Designing a minibinder against PyrR

The starting design is a helical minibinder of 74 residues that lays its first two helices against the bacterial bifunctional protein PyrR. All structures and effects on binding described here are computed, not measured.

Target sequence: MEIILDAKQIQDALKELASQIASSGADPNEIVVVGIRSRGEILAQRLNAILSDMLSHEIPCGTLDITLYRDDFNQPRDNGYPTVQSTEIPFDINSRIVILVDDVIHTGRSARAALDALIDLGRPKVVRLAVLIDRGQRELPIQADYLGHKLDVPANKAVEVSLAEIDENEQVVVR

Starting binder: PSEEERREAERTRRMQQRVMRMIKKEVAKTQQQGNPAKFEQALGLFHALRRVRREGLTREKVVDIYNKLKAVEQ

Predicted complex (target, then binder):
């Protein structure tokens, strides 16, 4: 097990992501933030608080479940479906700048599913992807627009993001 | 298309968006409640609404799906 980011480094990465978004020239009135469940939701909430403060603007923040849009949804291991969770986006995304937040980009398949899920709910002006970690090994032509940390992780290892709100610690590890 | 036709299309798109949010809530709810018949019905409506959006969105088709959803919610 190798610790890649400690709690301070995670906080610094989120501040940097918020700074990149705030400096993009986007109209604060058009920005909304949407986190991909589970850890992307928490990162989105933290990012949203930082970004709202930087821009002196209350930016809507929501949560997206992508289970129904996964390309392996209909292939249950024990004849059951994966658990579907709620999507909580109580605001209009039409013509908005959607900042889609996740903890790790790996193959790109989760991001593809998230894009599919968003277009069922409206037609954003643009969607931008913000992730804490890019671990490499992409299978789709999808990249983050805003990135915390780029890693080159072997296929047989996993990246684990632990966040204090839902875990016992706060760190990013490779194991 | 006329101004009225554009406004009606926009109203229909907004209705589809609202119905999709409702369907996704019902899928999650029925799965959590362990009701496989209602879960499959809600899931079928999810797929049906996505097909309608891609193949030709009309108010009549969205209303039909909404009415079927209300029956599942009972």
């Amino acid at each position: 097990m190798e610790i890649i980011l400690d709690a301070k480094q995670i906080q610094d990465a989120l501040k940097e992501l918020a700074s990149q978004i705030a400096s993009s020239g986007a109209d604060p009135n058009e920005i909304v933030v949407v986190g991909i469940r589970s850890r992307g939701e928490i990162l989105a909430q933290r990012l949203n608080a930082i970004l709202s403060d930087m821009l002196s603007h209350e930016i809507p923040c929501g949560t997206l479940d992508i289970t129904l849009y996964r390309d392996d949804f209909n292939q249950p291991r024990d004849n059951g479906y994966p658990t579907v969770q709620s999507t909580e986006i109580p605001f209009d995304i039409n013509s908005r700048i959607v900042i889609l937040v996740d903890d790790v980009i790996h193959t790109g398949r989760s991001a593809r599913a998230a894009l599919d899920a968003l277009i069922d709910l409206g037609r954003p002006k643009v969607v931008r992807l913000a992730v804490l970690i890019d671990r490499g090994q992409r299978e789709l032509p999808i990249q983050a627009d805003y990135l915390g940390h780029k890693l080159d992780v072997p296929a047989n290892k996993a990246v684990e993001v632990s966040l204090a709100e839902i875990d016992e610690n706060e760190q990013v590890v490779v194991r | 298309p006329s101004e009225e036709e554009r406004r009606e299309a926009e109203r229909t798109r907004r209705m589809q968006q609202r119905v999709m949010r409702m369907i996704k809530k019902e899928v999650a709810k029925t799965q959590q409640q362990g009701n496989p018949a209602k879960f499959e019905q809600a899931l079928g409506l999810f797929h049906a609404l996505r097909r309608v959006r891609r193949e030709g969105l009309t108010r009549e088709k969205v209303v039909d799906i909404y009415n079927k959803l209300k029956a599942v919610e009972q």

The binder's first helix runs from the target's Asp92 and Asn94, past Asp120, to the loop around Val84. Its second helix covers the target's Leu68, Tyr69, Phe73 and Tyr81 and offers arginines to Asp116 and Asp120. All mutations are in the binder, and each mutant is built from, and compared with, the best design so far.

How would you characterise Phe46Val with Arg50Lys? Phe46 rests on the target's Leu68 and Tyr69, while Arg50 lies against Tyr69 and forms salt bridges with Asp116 and Asp120. Predicted binding is greatly impaired. Lysine keeps both bridges but no longer packs against Asp120, and valine only grazes Leu68. Lost packing probably matters even when charge is preserved.

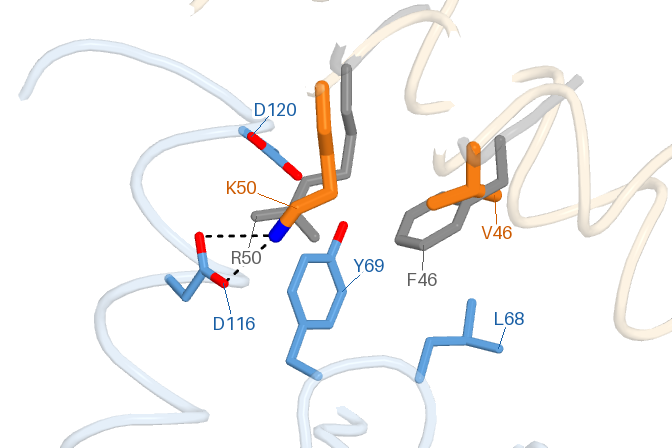
Arg50Lys and Phe46Val near target Leu68, Tyr69, Asp116 and Asp120, with old side chains gray, new ones orange and target residues blue. Dashes in these pictures mark polar contacts in a single prediction; the text follows the consensus of the predictions, so the two can differ.

How does Lys24Arg with Gln31Glu look? Lys24 leans on the target's Tyr69, and Gln31 hydrogen-bonds to the backbone of Pro82 and Val84. Unremarkable: predicted binding hardly moves. Arginine adds hydrogen bonds to the target's Tyr69, Thr87 and Ala117, while glutamate loses its hold on the loop. Gain and loss may cancel.

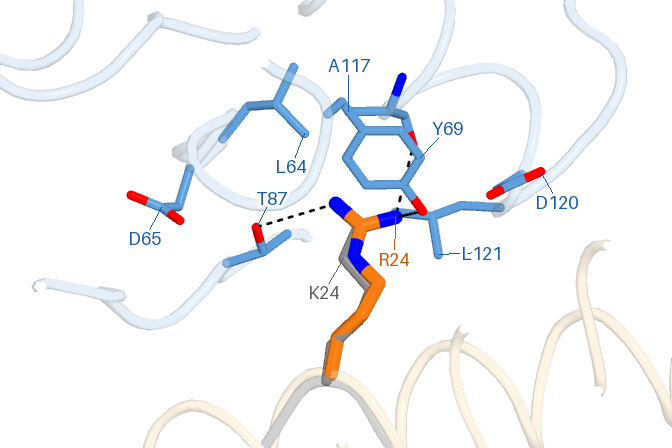
Lys24Arg near target Tyr69, Thr87 and Ala117.

Is combining Gln17Glu, Lys24Arg and Arg50His deleterious? Gln17 hydrogen-bonds to the target's Asn94, Lys24 touches Tyr69, and Arg50 bridges Asp116 and Asp120. Yes, severely so in the prediction, which yields no reliable placement of the binder. Arg24 was tolerated before, so suspicion falls on the new acid at 17 or the loss of a dependable positive charge at 50.

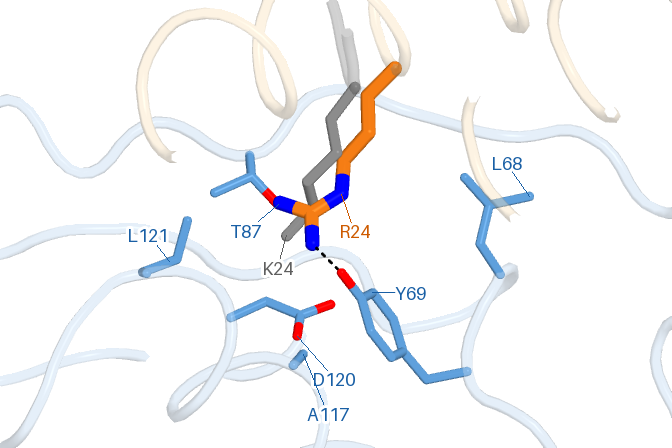
Lys24Arg near target Tyr69, Thr87 and Ala117.

True or false: Gln16Gly, Glu40Asp and Leu43Phe together would favor binding? Gln16 hydrogen-bonds to the backbone of the target's Asp120, Glu40 bonds to Tyr81, and Leu43 sits on Phe73 and Tyr81. False; they are predicted to disfavor it. Gly16 and Asp40 make no lasting contact, and Phe43 trades the target's Tyr81 for Leu68. Loosening the hold on Tyr81 may contribute, as may glycine's poor fit in helices.

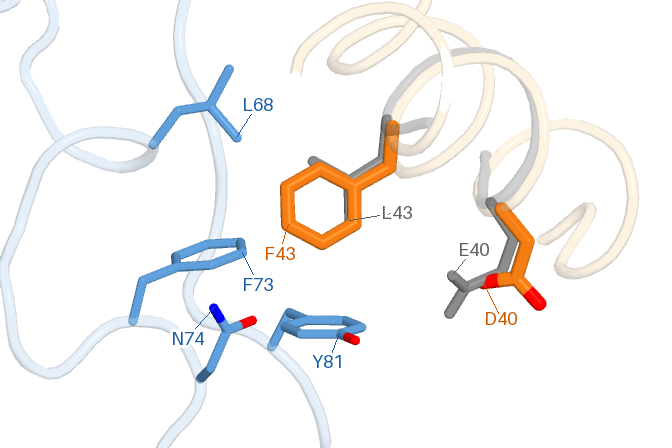
Leu43Phe and Glu40Asp near target Leu68, Phe73 and Tyr81.

What is the effect of Gln31Tyr, Glu40Val and Arg50Leu? Gln31 holds the target's backbone at Pro82 and Val84, Glu40 bonds to Tyr81, and Arg50 pairs with Asp116 and Asp120. Modelled binding is badly impaired, and the binder's position becomes uncertain. Leucine cannot form salt bridges, a plausible cause, though three polar anchors change at once.

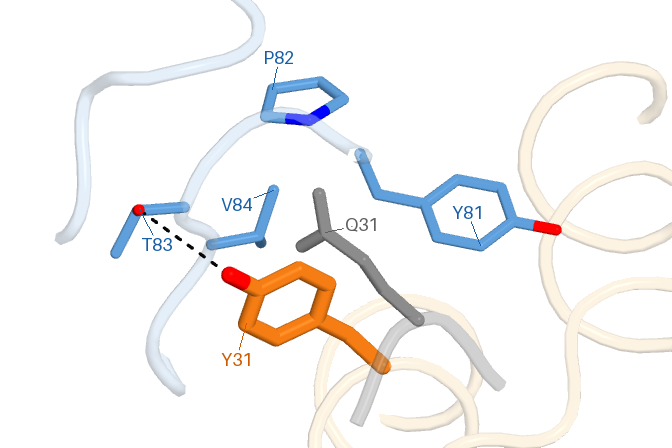
Gln31Tyr near target residues Tyr81 to Val84.

How do Met20Ile, Arg21Glu and Phe39Ala look together? Met20 touches the target's Asp120, Arg21 hydrogen-bonds to the backbone of Ile89 and Phe91, and Phe39 rests on Tyr81. Very poor; predicted binding deteriorates sharply. Ile20 and Ala39 keep their partners, but the binder shifts, with Glu21 bonding to the target's Thr87 backbone and the binder's Glu10 nearing the like-charged Asp92. The shift may be the cost, but no single mutation can be blamed.

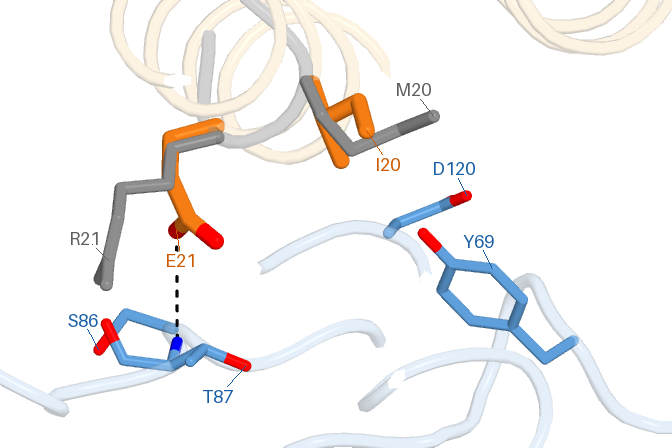
Arg21Glu and Met20Ile near target Tyr69, Thr87 and Asp120, with the old binder laid onto the new pose.

Does Gln17Met with Glu40Arg harm binding? Gln17 bonds to the target's Asn94 and lies against Leu121 and Gly122, while Glu40 bonds to Tyr81. Yes, the predicted harm is large. Methionine keeps the packing without the hydrogen bond, and arginine finds no steady partner. Position 17 may need a polar group, although these small contact changes hardly explain so large a drop.

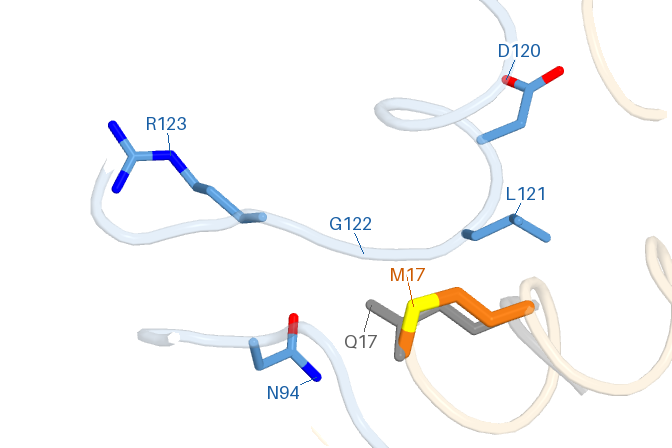
Gln17Met near target Asn94, Leu121 and Gly122.

True or false: Arg14Gln, Met20Asn and Phe39Trp would strengthen binding? Arg14 forms a salt bridge with the target's Asp92, Met20 touches Asp120, and Phe39 meets Tyr81. False; weaker binding is expected. Tryptophan reaches both Phe73 and Tyr81 on the target, but the bridge disappears and Asn20 only brushes the surface. The binder's Gln17 and Arg21 also lose their bonds to Asn94 and Ile89, suggesting a looser first helix.

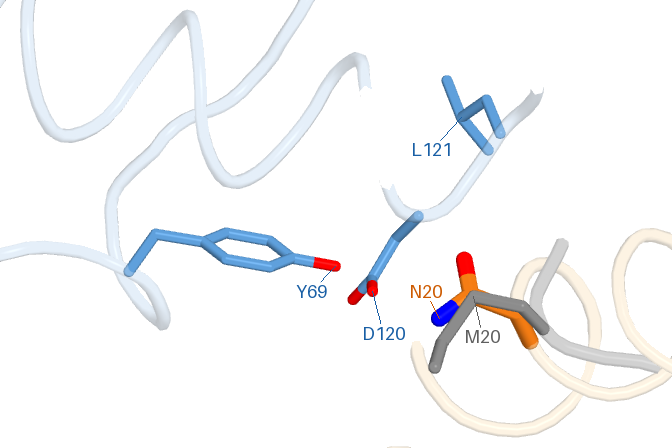
Met20Asn near target Tyr69, Asp120 and Leu121.

How would you describe Ala28Val with His47Phe? Ala28 touches the target's Val84, and His47 has no steady partner. Predicted binding improves, making this the best design so far, and both mutations carry forward. Valine reaches the target's Gln85 as well as Val84, and Phe47 settles against Phe73, although Glu40 loses its bond to Tyr81. Added nonpolar contact is the likely benefit.

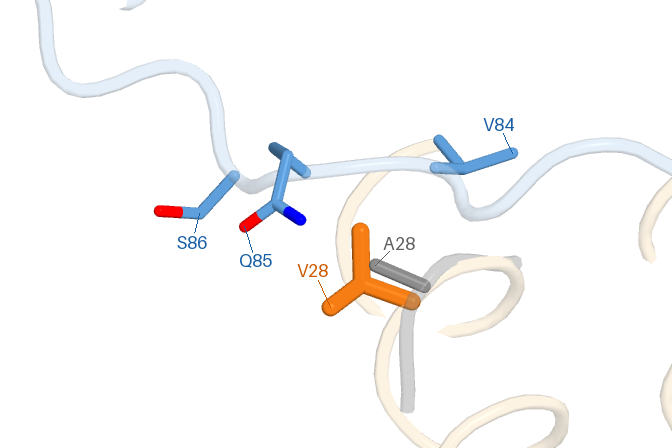
Ala28Val near target Val84, Gln85 and Ser86.

What is the outlook for Arg14Lys, Glu40Lys and Leu43Phe? Arg14 began paired with the target's Asp92, Glu40 now just grazes Tyr81, and Leu43 sits on Phe73 and Tyr81. Poor, with a steep fall in predicted binding. Lys14 has no lasting contact, Lys40 lies on the target's Tyr81, and Phe43 leaves Phe73 for Leu68 and Pro76 while keeping Tyr81. Both mutants containing Phe43 lose ground, hinting that leucine fits better.

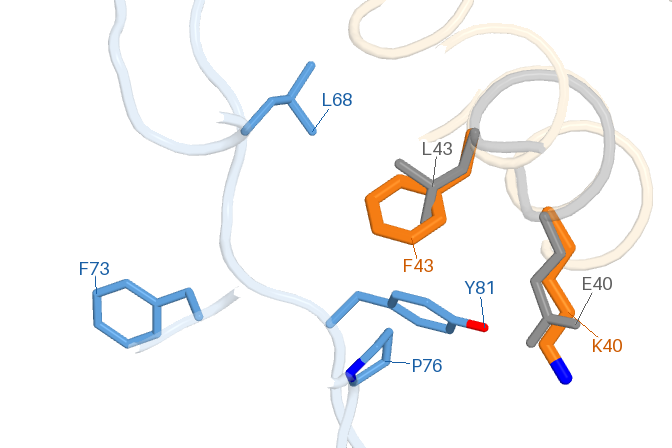
Leu43Phe and Glu40Lys near target Leu68, Phe73, Pro76 and Tyr81.

Are Phe39Val, Phe46Gln and Arg50Ile deleterious together? The phenylalanines cover the target's Tyr81, Leu68 and Tyr69, and Arg50 bridges Asp116 and Asp120. Yes, strongly so in the model, which cannot settle on a bound arrangement. Removing two rings and a charge probably strips the second helix of much of its grip.

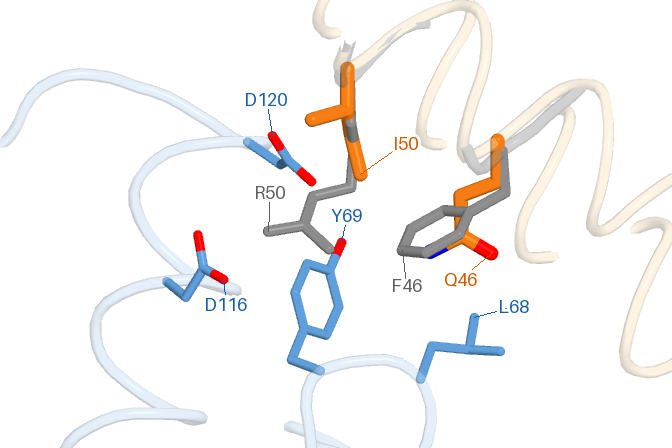
Arg50Ile and Phe46Gln near target Leu68, Tyr69, Asp116 and Asp120, with the mutant laid onto the earlier pose.

True or false: Gln16Tyr, Gln17His and Lys24Leu would favor binding? Gln16 bonds to the backbone of the target's Asp120, Gln17 bonds to Asn94, and Lys24 leans on Tyr69. True, by prediction; this becomes the best design so far and all three are kept. Tyr16 both packs against and hydrogen-bonds to the target's Asp120, His17 bonds to the Ile119 backbone, and Leu24 makes only light contact. The binder's Arg53 also gains a bridge to Asp116. Fuller engagement around Asp120 may explain the gain.

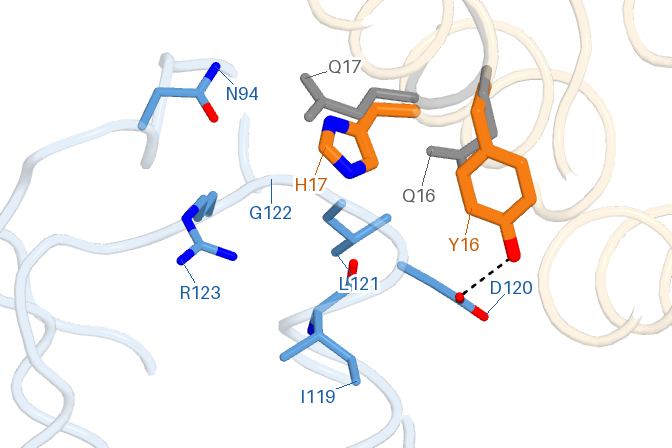
Gln17His and Gln16Tyr near target Asn94, Ile119 and Asp120.

How would you characterise Glu40Ile, Phe46Asp and Phe47Met? Glu40 grazes the target's Tyr81, Phe46 covers Leu68 and Tyr69, and Phe47 meets Phe73. Computed binding is much weaker. Ile40 packs against Tyr81, but Asp46 scarcely reaches the target, Met47 loses contact, and the binder's Arg50 gives up both salt bridges. An acid at 46 probably suits neither the nonpolar patch nor the target's nearby aspartates.

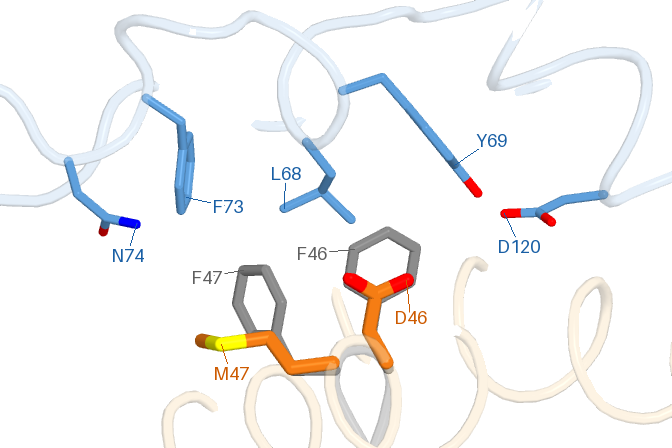
Phe46Asp and Phe47Met near target Leu68, Tyr69 and Phe73.

How does His17Gln with Phe47His look? His17 bonds to the backbone of the target's Ile119, and Phe47 rests on Phe73. Unremarkable, with predicted binding about the same. Gln17 regains the target's Asn94, His47 just brushes Asn74, and the binder's Glu40 bonds to Tyr81 again. Both mutations restore starting residues, so the earlier gains may owe more to Val28, Tyr16 or Leu24.

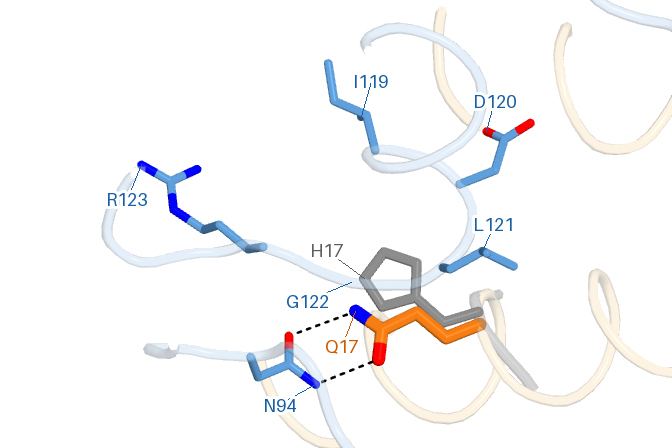
His17Gln near target Asn94 and Ile119.

Is Glu40Leu with Arg50Glu deleterious? Glu40 lightly touches the target's Tyr81, while Arg50 bridges Asp116 and Asp120. Yes, predicted binding suffers heavily, and no trustworthy complex emerges. Glutamate at 50 would face two target acids, making repulsion the likely cause.

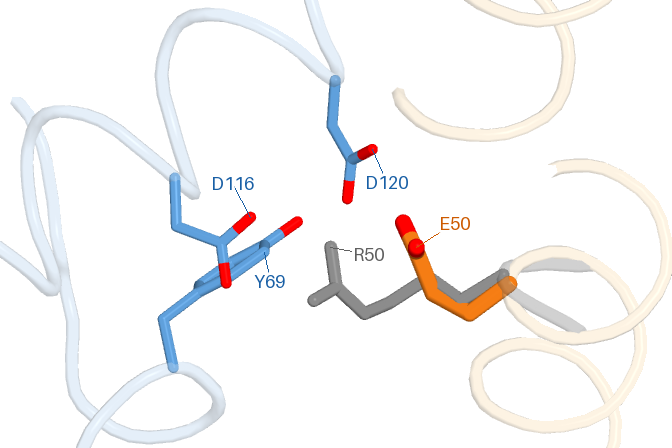
Arg50Glu near target Tyr69, Asp116 and Asp120, with the mutant laid onto the earlier pose.

True or false: His17Gln with Asn67Glu would improve binding? His17 bonds to the target's Ile119 backbone, while Asn67, on the binder's third helix, has no steady target contact. False; predicted binding is essentially unaffected. Glu67 also stays clear of the target, and Gln17 again bonds to Asn94. Either hydrogen-bonding residue seems to serve at 17.

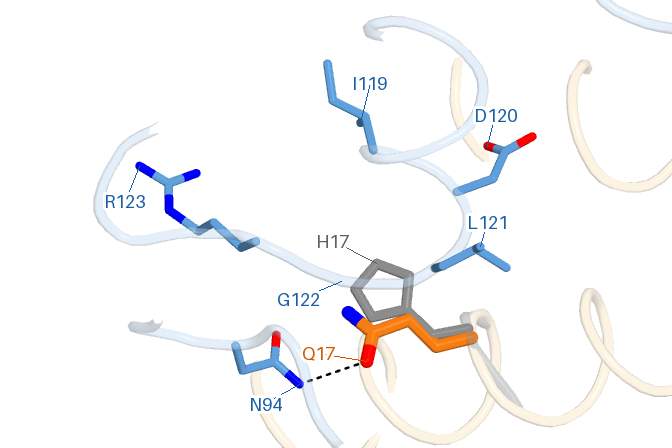
His17Gln near target Asn94, Ile119 and Leu121.

What is the effect of Arg21Glu with Glu40Arg? Arg21 bonds to the backbone of the target's Ile89 and Phe91, and Glu40 grazes Tyr81. Predicted binding is about unchanged. Glu21 only skims the target's Leu121, and Arg40 has no steady partner, so Arg21's bonds appear dispensable here. Each mutation appeared earlier in a much poorer mutant, where its companions or the different background may have been responsible.

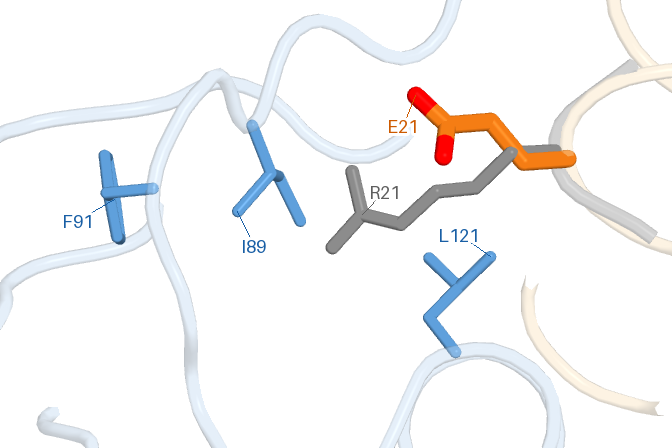
Arg21Glu near target Ile89, Phe91 and Leu121.

The best design overall carries Gln16Tyr, Gln17His, Lys24Leu, Ala28Val and His47Phe. It has a confidently modelled interface and is predicted to bind far better than the start.

Final binder: PSEEERREAERTRRMYHRVMRMILKEVVKTQQQGNPAKFEQALGLFFALRRVRREGLTREKVVDIYNKLKAVEQ

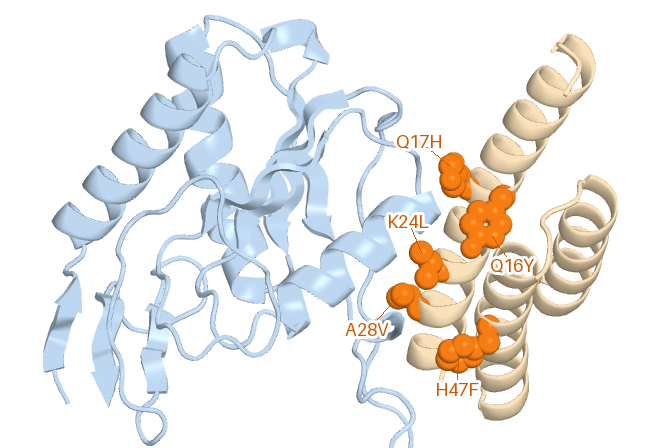
The final complex, with the target pale blue, the binder pale orange and side chains that differ from the start as orange spheres.

The predictions favor a binder that meets the target's Asp116 and Asp120 with arginines at 50 and 53, and covers its Leu68, Tyr69, Phe73 and Tyr81 with Phe46, Leu43 and Phe39. On the first helix, they favor Tyr16 and Met20 against the target's Asp120, a hydrogen-bonding histidine or glutamine at 17, and a compact nonpolar valine at 28 against the Val84 loop. Binder positions 21, 24, 31, 40 and 47 tolerate change in at least some combinations.

The predictions argue against replacing the binder's Arg50, even with lysine, making position 46 small or polar, or enlarging Leu43 to phenylalanine. Every mutant with such a change fared worse, though each also carried other mutations, so these preferences remain inferences.